Researcher: The target is a GCN5 family acetyltransferase from Sphingobacteriaceae.

Target sequence: MTTEIYLRPLALKDAEVSYRWRNDPEVWLYTKFMLKQPITAEIEKQWLLNKLDLTNEKRFAICVKNTNEYIGNIQLLDIANETAEFHLFIGEKKYWGKGIGYHASLMLLKYAFYNLNLKNVFLEVHAENLAAYSIYKKVGFQPVSQQSDFIKMVINASVLATIH

Starting minibinder sequence: MDVLDDPDLDDLTAEERYEYRRLLREHAFAYRREKRARGEPPTIQDAFFNSGGRKLTEEQKKRKYKLMLYFIYSMI

Modeller: All structures and binding outcomes here are computed estimates, and none has been measured.

Researcher: Is binding better after I44V, in the binder's second helix, or not?

Modeller: It is predicted to be far worse. Binder I44 rests against target W28, F33 and L35, and its backbone hydrogen-bonds to that of M34. Valine is only one carbon smaller, yet the variant has no reliable bound pose, which suggests that this hydrophobic patch needs isoleucine's full reach.

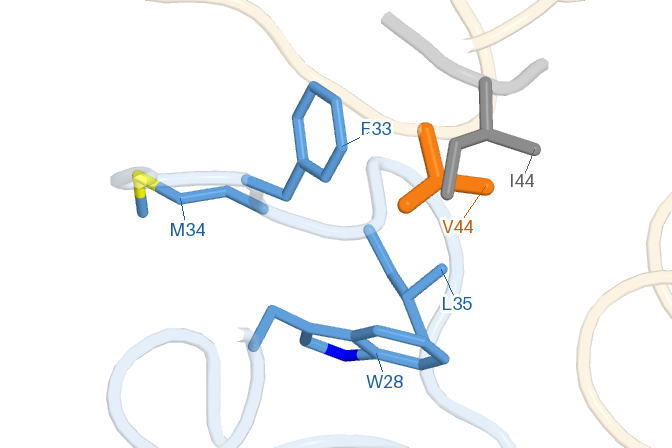
Binder I44V, with the old side chain in gray, the new one in orange, and target W28, F33, M34 and L35 in blue. These views use one predicted model apiece and draw its polar contacts as dashes; some don't hold up in repeat predictions, and the text doesn't count them.

Researcher: After F29M, in the first helix, does binding go down?

Modeller: Yes, predicted binding drops sharply. The ring of binder F29 lies among target T31, F33, H126 and F150. With methionine, no convincing complex emerges. It is hydrophobic too, but a flexible chain probably cannot replace a flat ring among these aromatic neighbors.

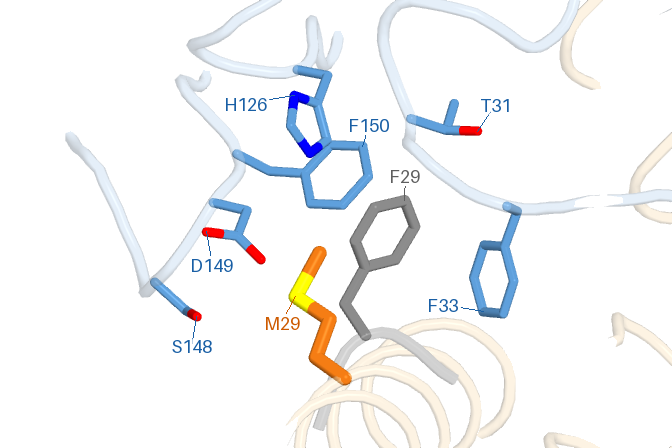
Binder F29M overlaid on the template's pose, near target T31, F33, H126 and F150.

Researcher: R33L+Q45L, in the first and second helices: keep or toss?

Modeller: Toss; modelled binding is much worse. Binder R33 forms a salt bridge with target D149, while binder Q45 lies along target L35, K36 and Q37, hydrogen-bonding to the backbone of the last two. Leucine side chains can make neither polar interaction, and the binder's placement becomes uncertain. Either mutation or both could be responsible.

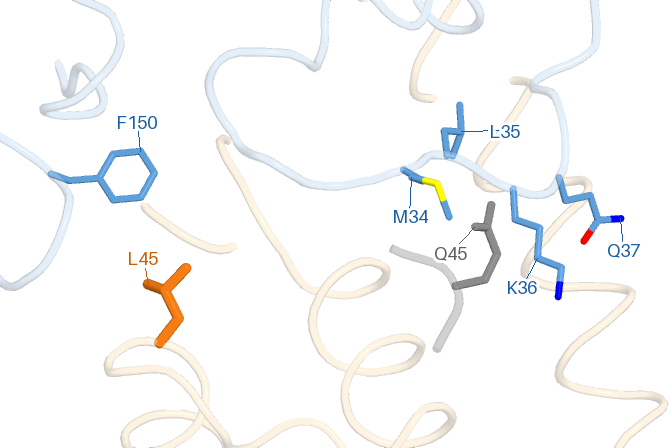
Binder Q45L overlaid on the template's pose, beside target L35, K36 and Q37.

Researcher: Rate A47Y, in the second helix: helps, hurts, or neutral?

Modeller: It hurts badly in the prediction. Binder A47 only grazes target F33, and with tyrosine there is no dependable pose. The likely reading is that a large ring has no room here.

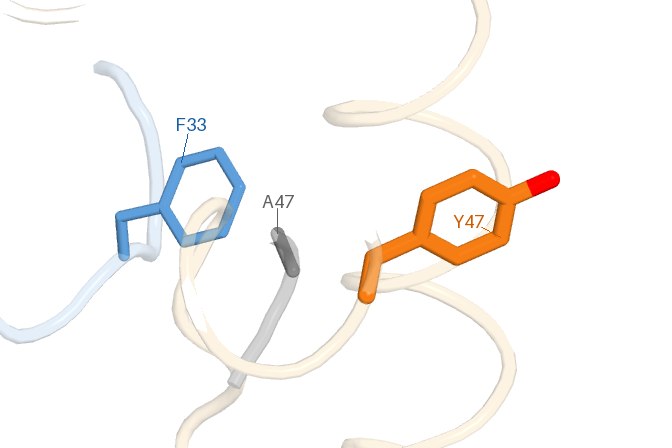
Binder A47Y overlaid on the template's pose, beside target F33.

Researcher: Does R33K+F71Y, in the first and third helices, reduce binding?

Modeller: Yes, it reduces predicted binding. Binder K33 keeps arginine's charge but loses the salt bridge to target D149, perhaps through shorter reach. Binder F71 sits against target F33, whereas Y71, with its added hydroxyl, hardly meets it. Binder F29 loses contact with that ring too. The two mutations' effects cannot be separated, and the starting design remains the template.

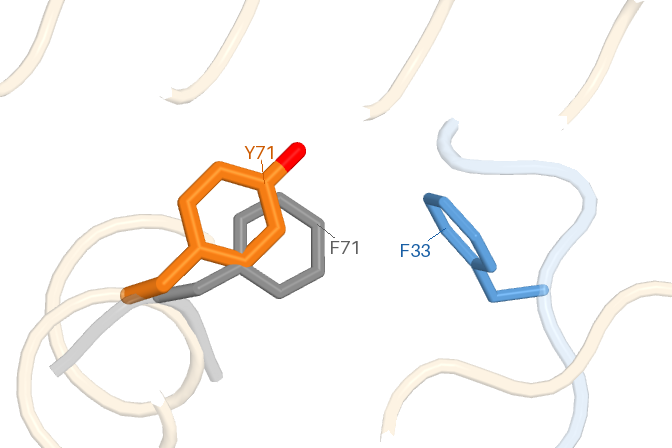
Binder F71Y beside target F33.

Researcher: Is binding better after R32E, in the first helix?

Modeller: Better, yes, by prediction, and this becomes the template. Binder R32 hydrogen-bonds to the backbone of target T31, pairs with D149 and leans on K32 and F33. Glutamate keeps only the packing, but the backbones of binder S74 and M75 gain hydrogen bonds to target H87 and Y30, respectively. Removing a positive charge beside target K32 may outweigh the lost bonds.

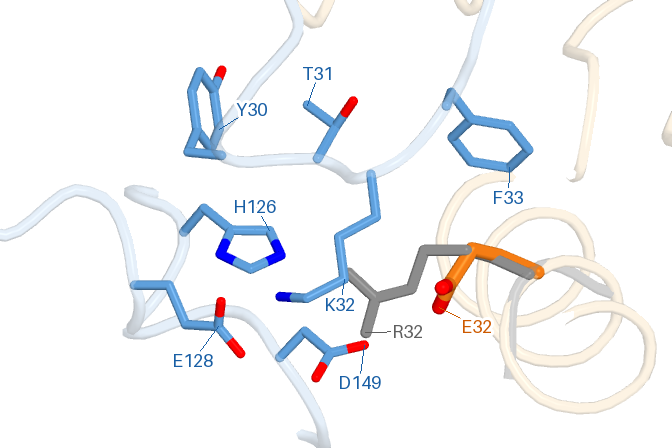
Binder R32E among target T31, K32, F33 and D149.

Researcher: With D6G+E32Q, in an early loop and the first helix, does binding go down?

Modeller: No, computed binding goes up, and both mutations join the template. Binder Q32 keeps the packing on target K32 and F33 and restores the hydrogen bond to the T31 backbone. Binder R21 trades a salt bridge with target D78 for one with E124, while binder R33 loses a hydrogen bond to target S148 and binder P42 leaves target F33. A neutral amide plausibly suits position 32 because it can donate a hydrogen bond without repelling the target's lysine. Position 6 has no lasting target contact either way, but D6G may still contribute.

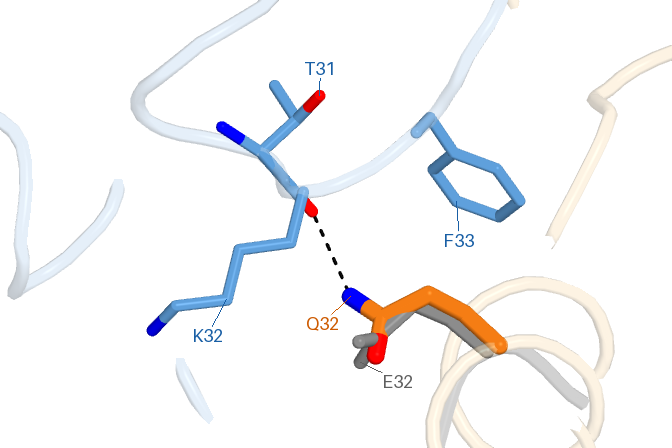
Binder E32Q beside target T31, K32 and F33.

Researcher: R36F, in the first helix: keep or toss?

Modeller: Toss; predicted binding is far worse. Binder R36 lies against target K32 despite their like charges. Phenylalanine removes that repulsion, yet leaves no trustworthy pose. The contacts do not explain the size of this loss.

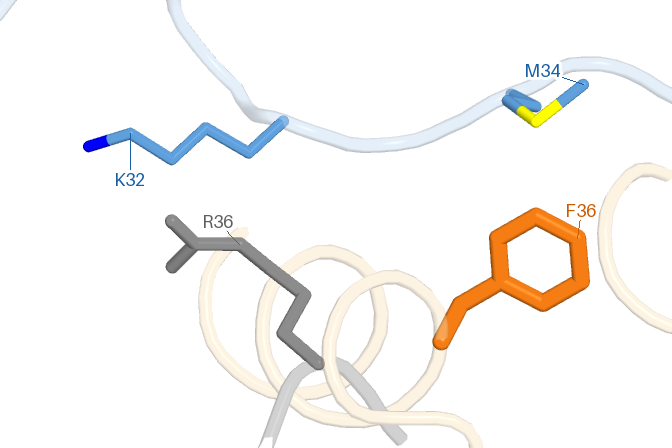
Binder R36F overlaid on the template's pose, near target K32 and M34.

Researcher: Does L69F, in the third helix, help, hurt, or make no difference?

Modeller: It is predicted to hurt severely. Binder L69 nestles against target I43 and W47, and the variant cannot be placed with confidence. Phenylalanine is also hydrophobic, so its larger, stiffer shape is the likely problem.

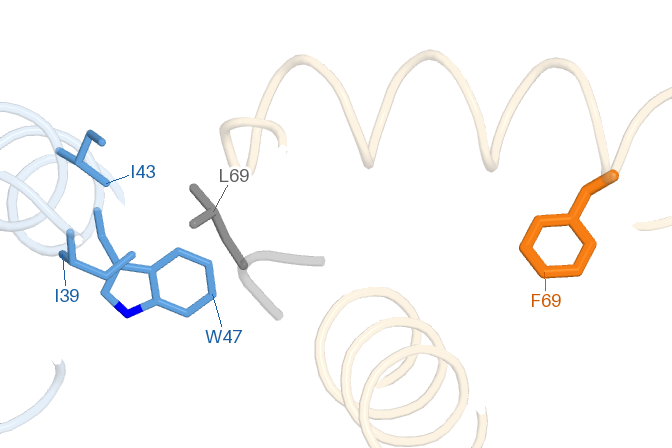
Binder L69F overlaid on the template's pose, near target I39, I43 and W47.

Researcher: Does Q45M, in the second helix, reduce binding?

Modeller: Yes, modelled binding falls steeply, with no clear bound arrangement. Methionine is about the size of binder Q45 but lacks its amide. As with the earlier leucine, losing the hydrogen bonds to the backbone of target K36 and Q37 is a plausible cost.

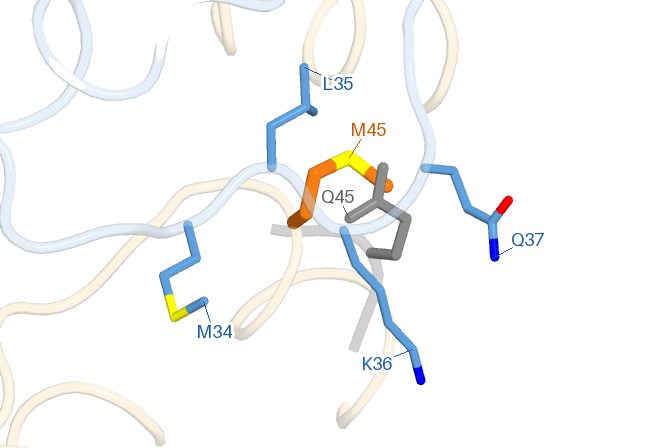
Binder Q45M overlaid on the template's pose, beside target L35, K36 and Q37.

Researcher: Is binding better after F29N, in the first helix, or not?

Modeller: It is far worse in the prediction, and no reliable pose remains. Small, polar asparagine presumably cannot fill the space that binder F29 occupies between target T31, F33, H126 and F150.

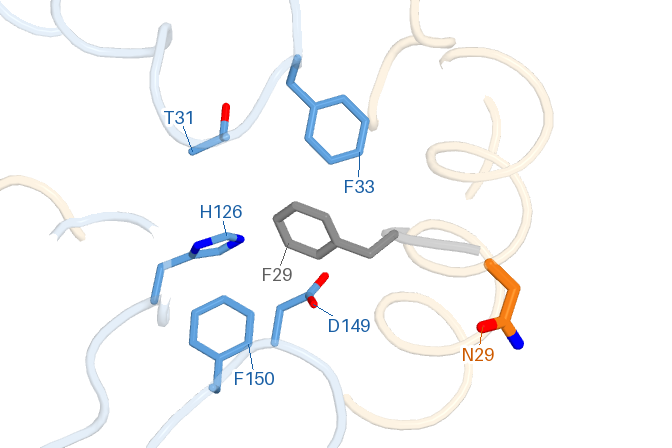
Binder F29N overlaid on the template's pose, near target T31, F33, H126 and F150.

Researcher: After Y18R+M75I, in the first and third helices, does binding go down?

Modeller: Yes, expected binding goes down a long way. Binder Y18 touches target F122, E124 and K152 and hydrogen-bonds to E124. Binder M75 fits among target W28, Y30, T31 and F150. Arginine gives up the ring and may repel target K152, while branched isoleucine may fit poorly where methionine can bend. The complex becomes uncertain, and neither mutation can be singled out.

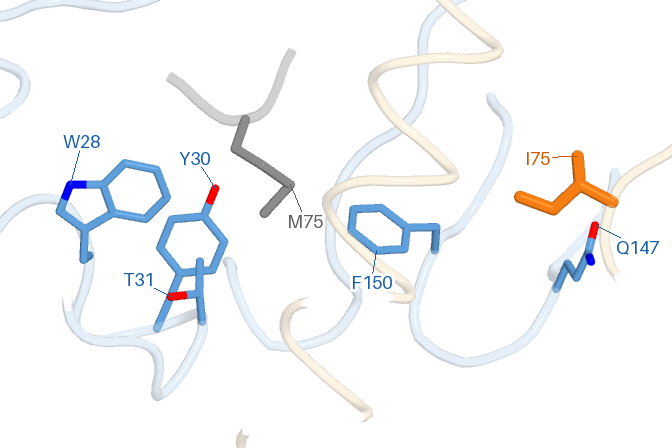
Binder M75I overlaid on the template's pose, among target W28, Y30, T31 and F150.

Researcher: K35A, in the first helix: keep or toss?

Modeller: Keep; predicted binding improves, making this the template. Neither lysine nor alanine at binder position 35 has a consistent target contact, so the contacts do not explain the gain. Alanine favors helices and might steady this one.

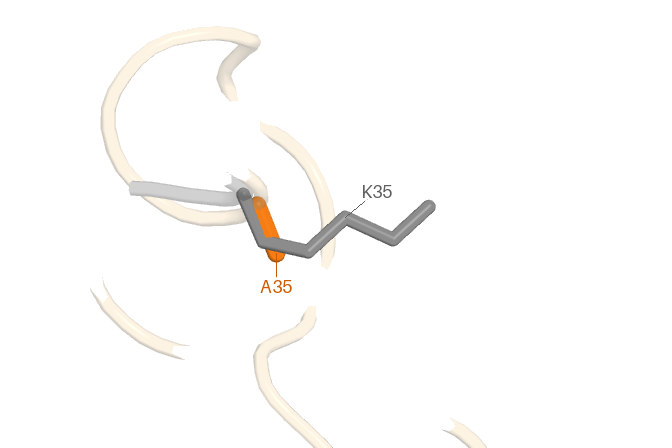
Binder K35A, with no target residue close enough to be drawn.

Researcher: Rate R25N+F29R, both in the first helix: helps, hurts, or neutral?

Modeller: It hurts predicted binding. Binder R25 forms a salt bridge with target E124 and rests on F150, and the shorter N25 does neither. Binder R29 only brushes target F33 and S148, in place of phenylalanine's broad packing. Binder Q32 gains a hydrogen bond to the backbone of target K32, but binder R33 and R36 lose their partners, target D149 and K32. Both mutations probably contribute, though it is unclear why this pair keeps a pose when F29M and F29N do not.

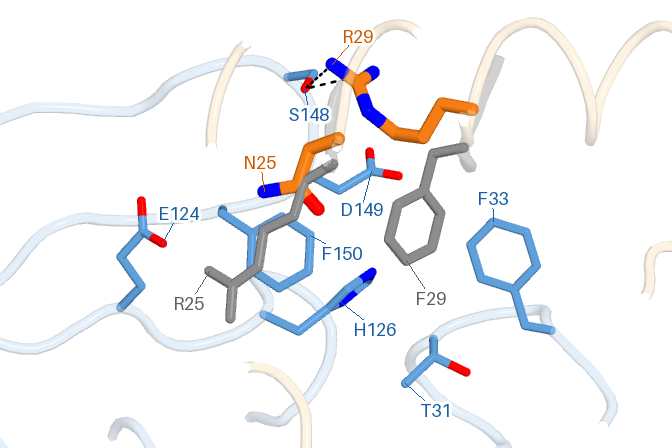
Binder R25N+F29R near target F33, E124, H126, S148 and F150.

Researcher: Does R21K+I72L, in the first and third helices, reduce binding?

Modeller: No, computed binding roughly holds, and the template stays as it is. Binder K21 keeps the salt bridge to target E85 but drops the one to E124. Binder L72 retains target W28 and adds I39. Among other shifts, binder E26 gains a hydrogen bond to target Q147, and binder R33 loses its bridge to target D149. These conservative changes may each matter little, or they may cancel.

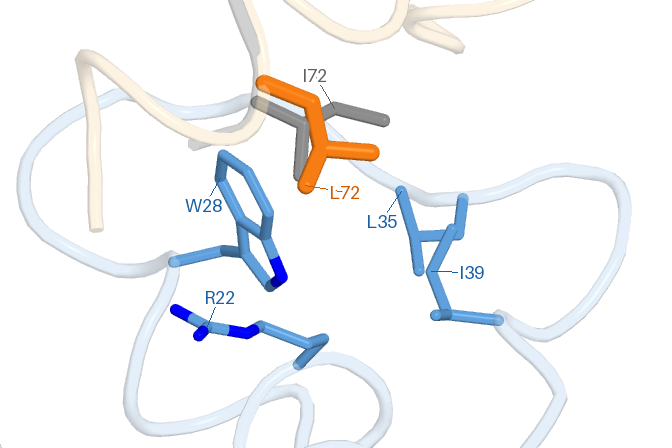
Binder I72L near target R22, W28, L35 and I39.

Researcher: Is binding better after M75Y, in the third helix?

Modeller: No, it is predicted to be worse. Binder M75 contacts target W28, Y30, T31 and F150, with a hydrogen bond from its backbone to Y30. Tyrosine keeps only F150. Binder R25 and E26 gain hydrogen bonds to target Q147, but binder F29 parts from target H126, and binder R33 from target D149. The rigid ring seems unable to follow the contours that methionine does.

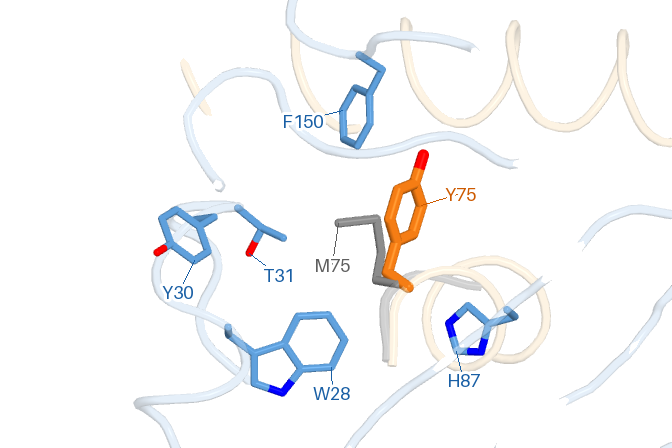
Binder M75Y among target W28, Y30, T31, H87 and F150.

Researcher: After Q45E, in the second helix, does binding go down?

Modeller: No, modelled binding stays about level, and the template keeps glutamine. Binder E45 preserves the packing along target L35, K36 and Q37 and the hydrogen bonds to the K36 and Q37 backbone. Set beside leucine and methionine, this suggests that a hydrogen-bonding tip matters more here than charge.

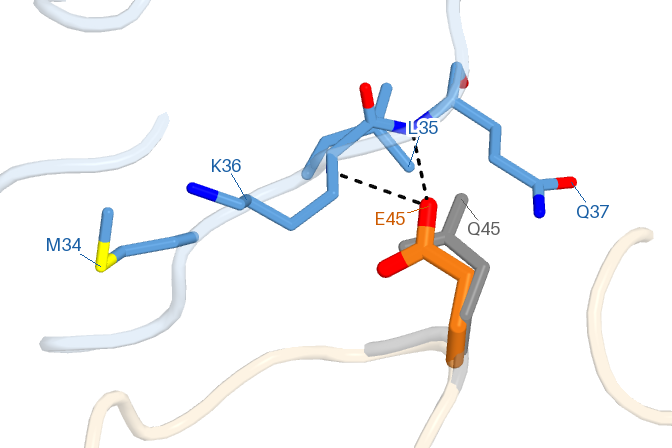
Binder Q45E beside target M34, L35, K36 and Q37.

Researcher: I44K+Y73G, in the second and third helices: keep or toss?

Modeller: Toss; predicted binding is far worse, without a credible pose. Lysine puts a charge where binder I44 meets hydrophobic target W28, F33 and L35. Glycine removes binder Y73's packing on target R22, E44 and W47 and its hydrogen bond to E44, and may loosen the helix. Either change could be enough.

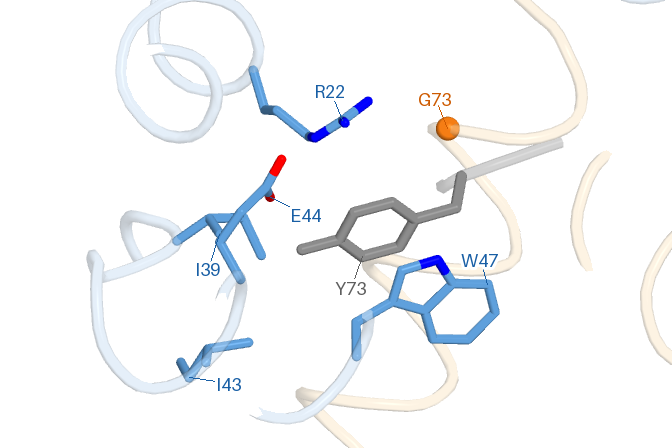
Binder Y73G overlaid on the template's pose, near target R22, E44 and W47.

Researcher: Which design comes out best overall?

Modeller: The one carrying D6G+R32Q+K35A relative to the start. It is predicted to bind far better than the starting design, with a confidently modelled interface.

Final sequence: MDVLDGPDLDDLTAEERYEYRRLLREHAFAYQREARARGEPPTIQDAFFNSGGRKLTEEQKKRKYKLMLYFIYSMI

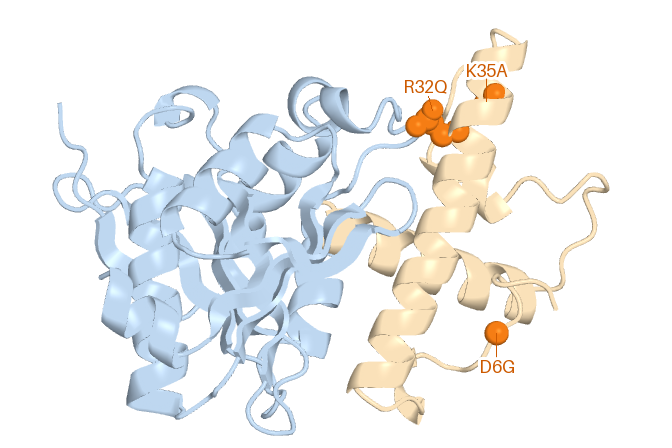
The whole final complex, with the target in pale blue, the binder in pale orange and the changes D6G, R32Q and K35A as orange spheres.

Researcher: What does this target want from a binder?

Modeller: The predictions favor closely fitted hydrophobic side chains around target W28, F33, W47 and F150. Single mutations make the clearest case for the binder's aromatic F29, isoleucine at 44, leucine at 69 and flexible M75. Binder Y18, R25, F71 and Y73 also appear to carry the interface, though they change only in paired mutations.

Around that core, the predictions favor hydrogen bonds to the backbone of the target's T31 to Q37 stretch, from glutamine or glutamate at binder position 45 and glutamine at 32, whose advantage over glutamate is seen only alongside D6G. Binder arginines 17, 21, 25 and 33 meet the acidic target residues D78, E85, E124 and D149, although not every bridge seems essential. The binder also fares better with alanine at 35 and with R36 retained.

The changes to avoid, on these predictions, are shortening I44, removing the ring at 29, making 45 nonpolar, and putting bulky rings at binder positions 36, 47, 69 or 75.